The target is an SCP domain-containing protein from the blood fluke Schistosoma japonicum, and the sequence used here may be just one domain of it. The binder is a nanobody.

Target sequence: MSKLQWSYQLAKLAENWTIHCIPKTSGLKFRNSSKWTYVGQNVAVVSKIRDAPAVWFNQHRNYNYTKNVCAAQKICADYKQLAYASTTHIGCAYKFCEKLNGTGKILVVCNYGPGYVI

Starting nanobody: QVQLQESGGGLVQAGGSLRLSCAVSGSFSSIVEADWYRQAPGKQRELVASLIIFFPPRYADSVKGRFTITRDNAKNTVYLQMNSLKPEDTAVYYCHAYKAAFSGDEEAADYWGQGTQVTVSS

The site combines a helical stretch of the target, from Ile49 to Arg61, with strand residues such as Ile90, Cys92, Tyr94 and Val108, and with Trp6 in a loop. The nanobody's CDR2 reaches the strands, while CDR1 and CDR3 lie along the helical part. Numbering is sequential along each chain and follows no antibody scheme.

All structures and binding changes described here are computational predictions, not experimental observations. Every mutation is in the nanobody, and each variant is built on and compared with the reference, the best design so far, beginning with the starting sequence.

Phe55→Pro + Pro56→Leu, in CDR2, is predicted to weaken binding greatly. In the reference, Phe55 packs against the target's Ile49, Cys92, Ala93, Tyr94 and Val108, and Pro56 rests on its Trp6. The variant cannot be placed reliably on the target. Losing the aromatic ring and shifting a rigid proline along the loop could both contribute.

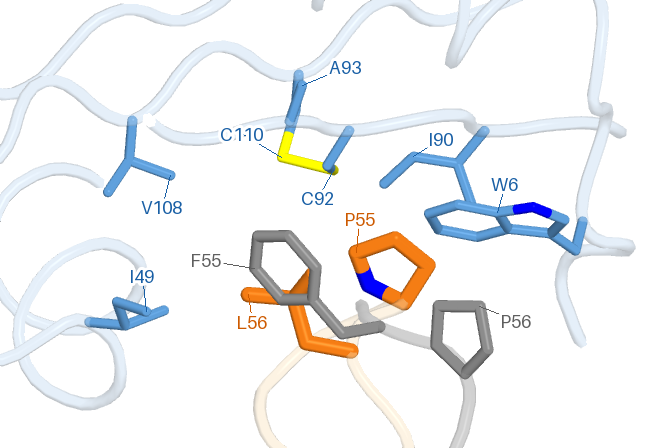
Phe55→Pro + Pro56→Leu near the target's Trp6, Ile49, Cys92 and Val108, with old side chains in gray, new ones in orange and target residues in blue. Throughout, dashed lines are the polar contacts of just the one model drawn; the text counts only contacts that most of the models share.

With Phe102→Thr, in CDR3, predicted affinity falls sharply. The phenylalanine lies against the target's Ala54 and Phe57, whereas threonine only grazes Phe57 and His60. A short, polar side chain is probably a poor substitute for a large ring in this part of the loop.

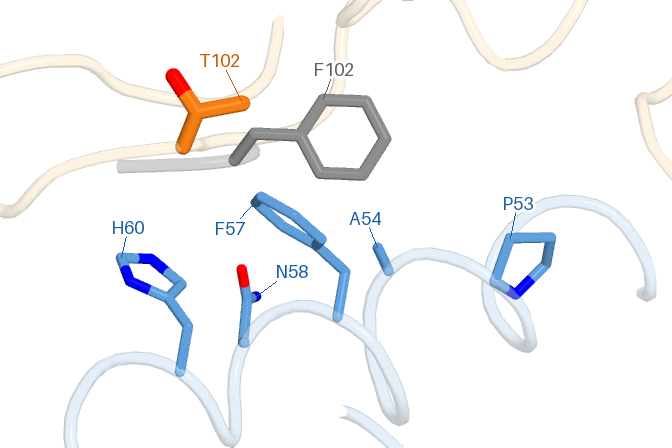
Phe102→Thr with the target's Ala54, Phe57 and His60.

Pro56→Arg is predicted to be harmless, though it offers no gain. Arginine packs against the target's Trp6 as proline did, which suits a side chain whose long stem and flat, charged tip can both lie on an aromatic ring. Proline thus appears dispensable here, casting more suspicion on the loss of Phe55 in the earlier pair.

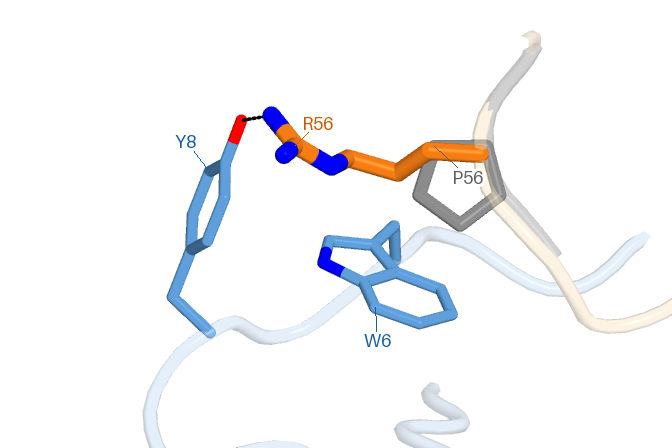
Pro56→Arg beside the target's Trp6 and Tyr8.

Ser103→Pro is predicted to destabilize the complex severely. The serine merely brushes the target's Arg61, yet with proline no trustworthy binding pose emerges. So faint a contact cannot explain the result. Proline restricts the backbone and removes its amide hydrogen, which may rule out the shape CDR3 needs.

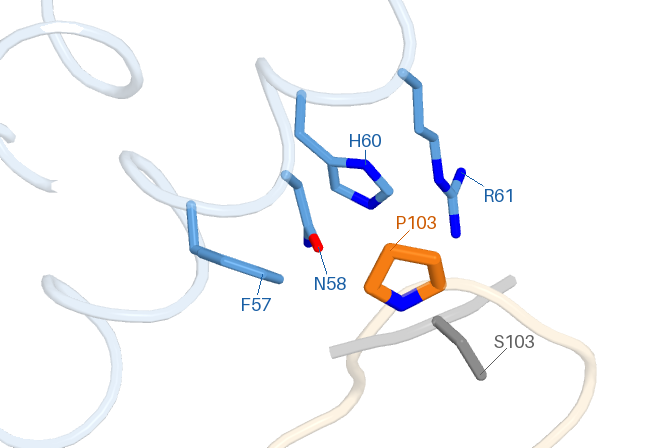
Ser103→Pro near the target's Phe57, Asn58, His60 and Arg61.

With Tyr98→Ser + Ala100→Ile, the modelled interface deteriorates badly. In the reference, Tyr98 leans on the target's Arg50 and hydrogen-bonds to Asp51, while Ala100 just reaches the target's Ala54. The variant's position on the target is uncertain. One side chain shrinks as the other gains a bulky branch, and their effects cannot be separated.

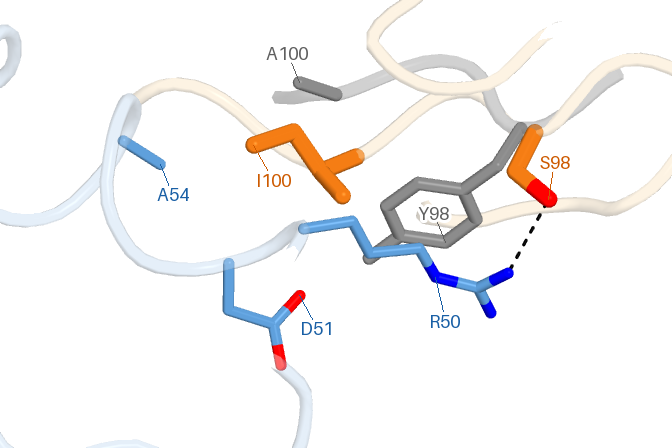
Tyr98→Ser + Ala100→Ile with the target's Arg50, Asp51 and Ala54.

Arg58→Lys, in CDR2, leaves predicted affinity about where it was. The arginine makes only glancing contact with the target's Tyr94, and lysine forms a hydrogen bond to it. Both are long and positively charged, and the new bond seems to add little, perhaps because water competes for the same groups.

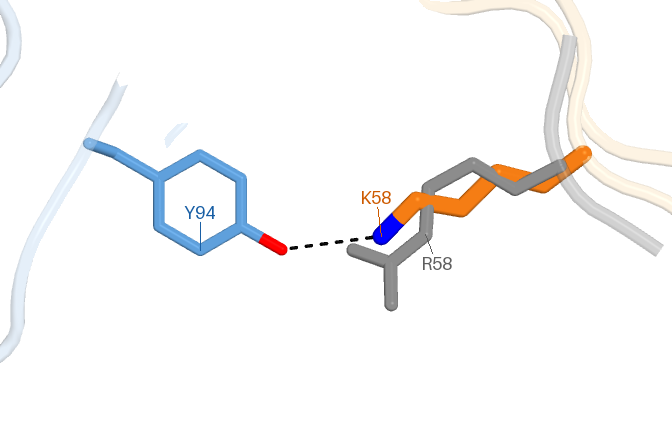
Arg58→Lys next to the target's Tyr94.

Phe55→Asn + Pro56→Ala is predicted to be very harmful. No dependable pose is found to replace the one in which Phe55 covers the target's Ile49 and strand residues and Pro56 meets Trp6. Since position 56 accepts arginine, the likelier cause is a small, polar asparagine facing a largely hydrophobic patch, although Phe55 has not been changed alone.

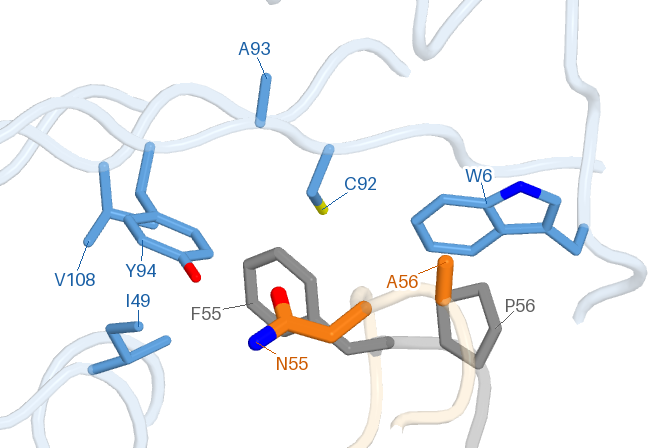
Phe55→Asn + Pro56→Ala among the target's Trp6, Ile49, Cys92, Ala93, Tyr94 and Val108.

Tyr98→His + Ala101→Lys is predicted to be neutral. Histidine still packs against the target's Arg50 and now hydrogen-bonds to it, in place of the tyrosine's bond to Asp51. Lys101 keeps the alanine's hydrogen bond to the target's Asn58, as a bond made through the backbone allows. The nanobody's Ser103 also gains a backbone bond to Asn58, but there is no net benefit.

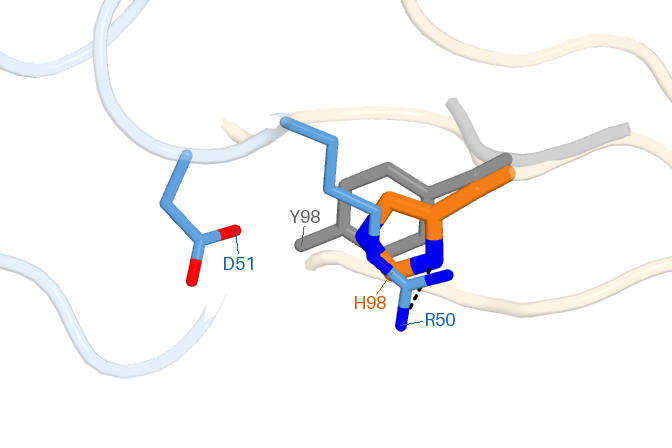
The Tyr98→His mutation of this pair, with the target's Arg50 and Asp51.

Phe54→Tyr, in CDR2, is predicted to weaken binding substantially. Phenylalanine sits among the target's Pro53, Trp56, Leu82 and Ile90. Tyrosine loses Trp56 and picks up Met1, keeping the rest. The only chemical difference is a hydroxyl, which suggests that this hydrophobic pocket has no room or no polar partner for it.

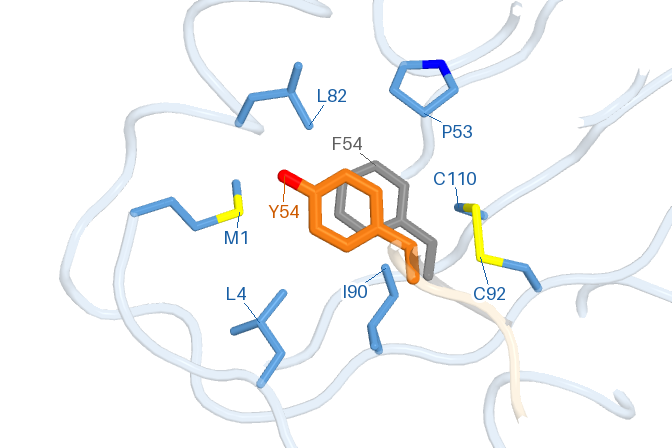
Phe54→Tyr among target residues including Met1, Pro53, Leu82 and Ile90.

Predicted affinity falls steeply with Tyr98→Glu. The tyrosine's contacts with the target's Arg50 and Asp51 give way to a complex that cannot be modelled with any certainty. Glutamate might seem a natural partner for Arg50, but the nanobody's Glu33 and Asp110 already pair with that residue. With Asp51 nearby too, another negative charge may be repelled.

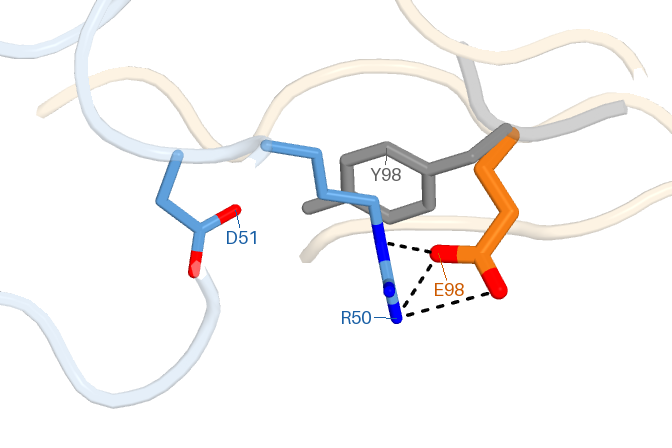
Tyr98→Glu facing the target's Arg50 and Asp51.

Tyr98→Gly is predicted to strengthen binding, and this variant becomes the reference. Glycine gives up the hydrogen bond to the target's Asp51 and hardly reaches Arg50. Elsewhere, the nanobody's Ser103 gains a backbone hydrogen bond to the target's Asn58, and Asp110 gains a salt bridge to the target's Lys48. Glycine's flexibility may let CDR3 settle more favorably. Small size alone may not suffice, given how the serine variant fared, though that one also carried Ile100.

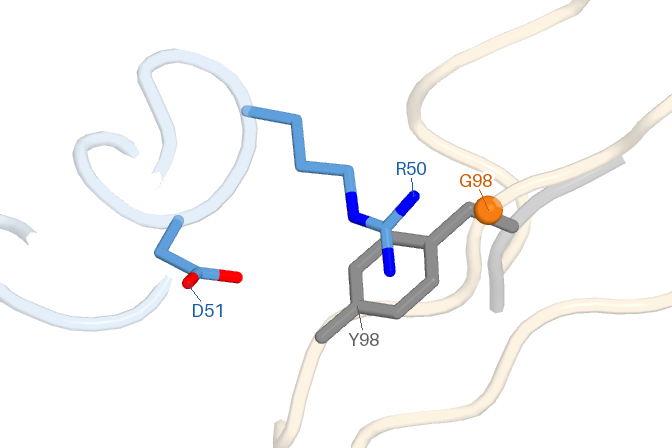
Tyr98→Gly with the target's Arg50 and Asp51.

Glu33→Trp, in CDR1, is predicted to destabilize the complex drastically. Glutamate lies against the target's Arg50 and forms a salt bridge with it, and the tryptophan variant has no convincing bound pose. Tryptophan can stack on arginine in other settings, but here the lost charge, the added bulk or both appear too costly.

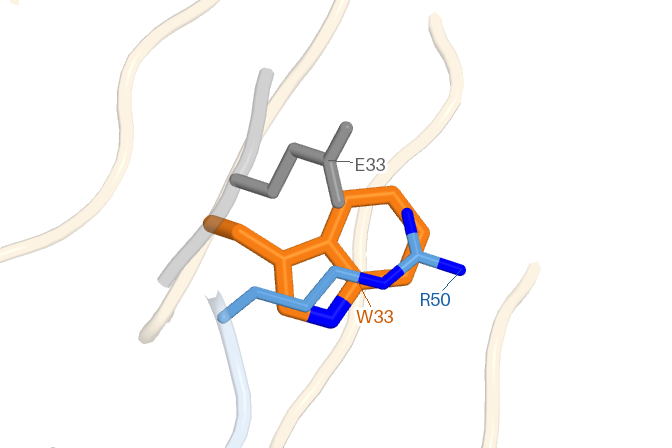
Glu33→Trp beside the target's Arg50.

Ala109→Val makes no appreciable difference to predicted binding. Either residue only skims the target's Arg50, but other contacts shift. The nanobody's Arg58 packs against the target's Tyr94, and the backbones of Lys99 and Ala101 bond to the target's Arg50 and Asp51, respectively. Meanwhile Ala101 and Ser103 lose their bonds to the target's Asn58, and Phe102 leaves the target's Phe57. CDR3 seems to have more than one comparable way of lying on the helix.

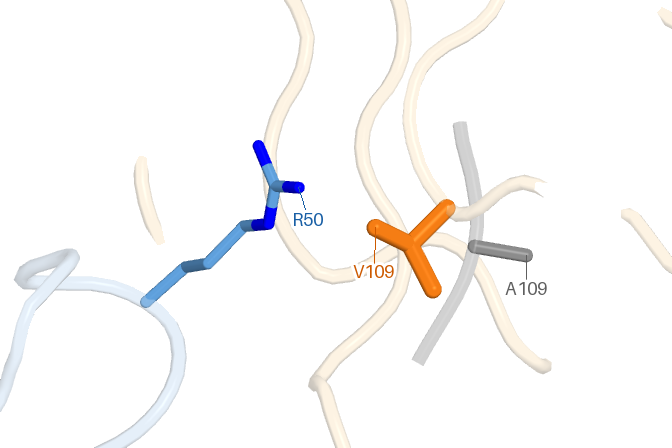
Ala109→Val near the target's Arg50.

With Val32→Phe, in CDR1, the modelled interface improves. Valine packs only against the target's Arg50, while the larger ring extends to Pro53 and Ala54 as well. Covering this nonpolar face of the helix plausibly outweighs the loss of the backbone bond between the nanobody's Ala101 and the target's Asn58. The new reference carries Phe32 along with Gly98.

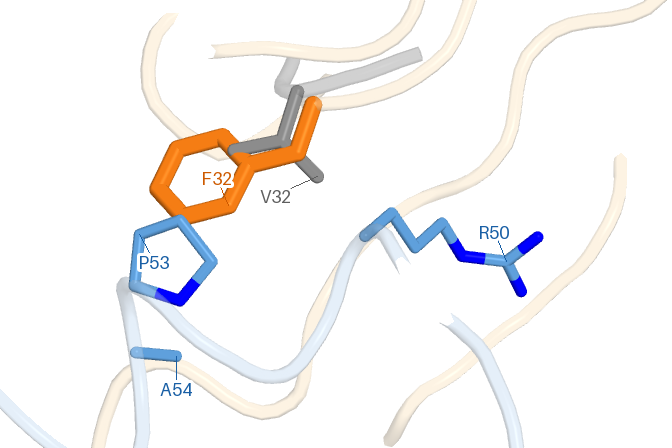
Val32→Phe with the target's Arg50, Pro53 and Ala54.

Phe54→Tyr, now made on this updated reference, is predicted to be harmful. The ring again loses the target's Trp56 while keeping Pro53, Leu82 and Ile90, and a new contact between the nanobody's Phe55 and the target's Trp6 does not compensate. The predicted penalty is smaller than before, but seeing it in both backgrounds supports the idea that the pocket disfavors a hydroxyl.

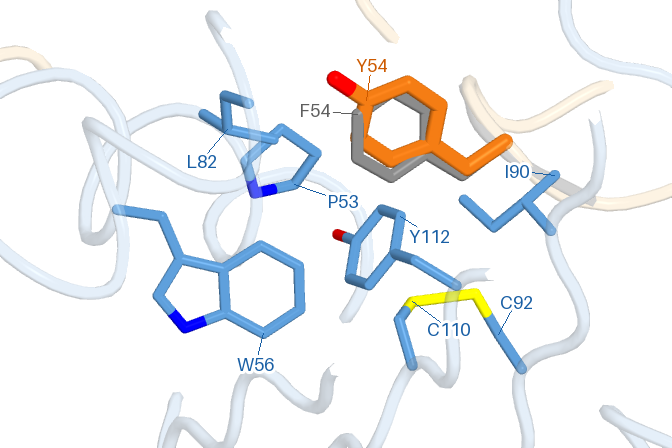
Phe54→Tyr among target residues including Pro53, Trp56, Leu82 and Ile90.

Phe102→Tyr is predicted to leave binding essentially unchanged. The packing against the target's Ala54 and Phe57 disappears, and the tyrosine instead makes a backbone hydrogen bond to the target's Asn58. Set beside the threonine result, this hints that a large aromatic residue matters more here than any particular contact it makes.

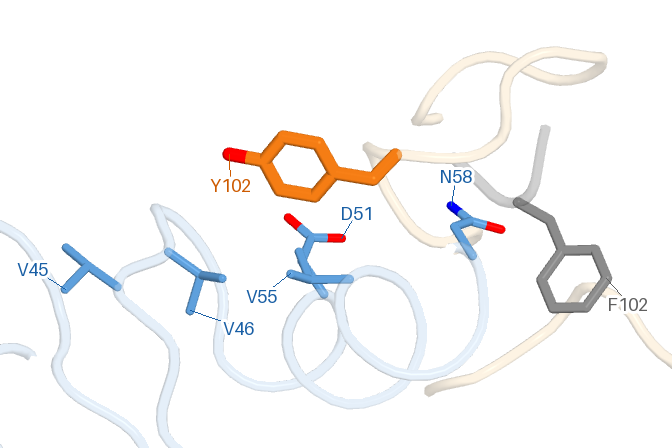
Phe102→Tyr, with the old binder laid onto the new pose, near the target's Asp51, Val55 and Asn58.

Predicted affinity rises with Ala100→Pro + Ser103→Leu, and both mutations pass into the reference. The old residues make only light contact with the helix. Pro100 now packs against the target's Arg50 and Ala54, Leu103 also meets Ala54, and the nanobody's Asp105 gains a salt bridge to the target's Arg61. In exchange, Phe32 loses its packing on Arg50 and Phe102 its packing on Ala54. Closer nonpolar contact and a stiffer loop could both help, but neither mutation can be credited alone.

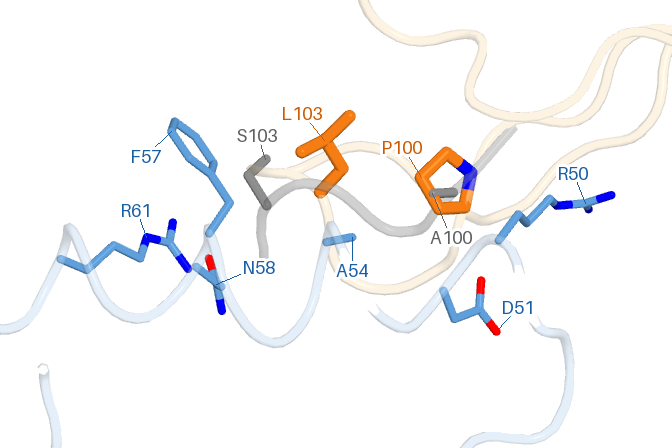
Ala100→Pro + Ser103→Leu along the target's Arg50, Ala54, Asn58 and Arg61.

Lys99→Arg is predicted to be neither helpful nor harmful. Both residues hydrogen-bond to the target's Arg50 through the backbone. Exchanging one long, positive side chain for another leaves that bond intact, which probably explains the lack of effect.

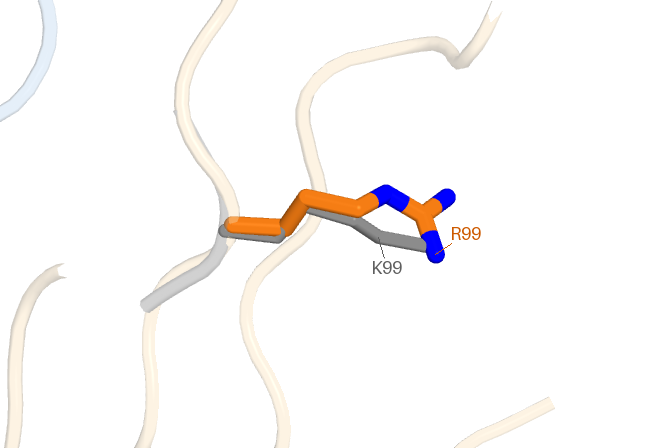
Lys99→Arg, with no target residue close enough to be drawn.

Pro100→Ala + Gly104→Ser is predicted to weaken binding. Alanine only brushes the target's Arg50, Asp51 and Ala54, losing the proline's firmer packing. Gly104 lightly touches the target's Asn58 and Arg61, and serine only Arg61. The nanobody's Asp105 loses its salt bridge to Arg61, and although Phe32 regains Arg50 and Phe102 makes a backbone bond to Asn58, these apparently fall short. The result fits a useful role for Pro100, but replacing the flexible glycine could also be responsible.

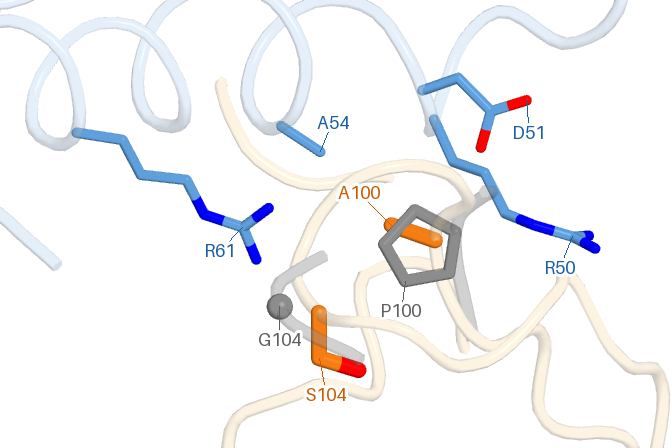
Pro100→Ala + Gly104→Ser with the target's Arg50, Asp51, Ala54 and Arg61.

The best design overall carries Val32→Phe + Tyr98→Gly + Ala100→Pro + Ser103→Leu. It is predicted to bind far more strongly than the starting nanobody, and its interface is modelled with confidence.

Final nanobody: QVQLQESGGGLVQAGGSLRLSCAVSGSFSSIFEADWYRQAPGKQRELVASLIIFFPPRYADSVKGRFTITRDNAKNTVYLQMNSLKPEDTAVYYCHAGKPAFLGDEEAADYWGQGTQVTVSS

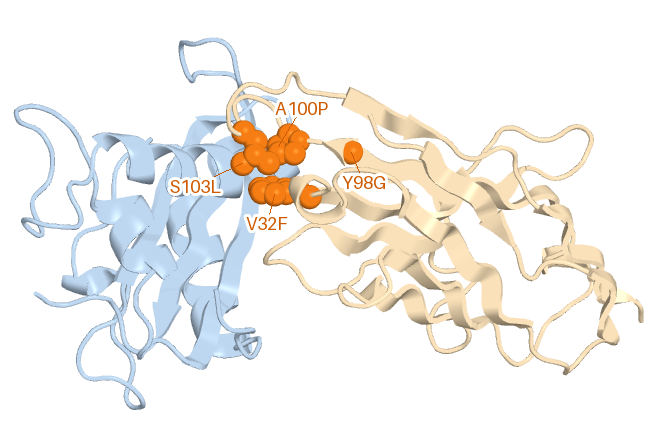
The whole final complex, with the target in pale blue, the nanobody in pale orange and the side chains that differ from the start as orange spheres.

On this target, the predictions favor a hydrophobic CDR2 anchor. The nanobody's Phe54 fills the pocket formed by the target's Pro53, Trp56, Leu82 and Ile90, and Phe55 covers the target's Ile49 and the neighboring strands. Both are best kept as phenylalanine: even a hydroxyl at 54 is disfavored, as are both pairs that remove Phe55. Position 56 accepts proline or arginine, and 58 arginine or lysine.

Along the helix, the predictions favor nonpolar cover for the target's Pro53 and Ala54, supplied by Phe32 and by Pro100 and Leu103 as a pair. They also favor acidic partners for the target's positive charges, with Glu33 at Arg50, Asp110 at Lys48 and Arg50, and Asp105 at Arg61, though only Glu33 was mutated directly. Glycine does best among the residues tried at 98, and 102 appears to need an aromatic ring. The substitutions to avoid, by these predictions, are tryptophan at 33, glutamate at 98, threonine at 102 and proline at 103.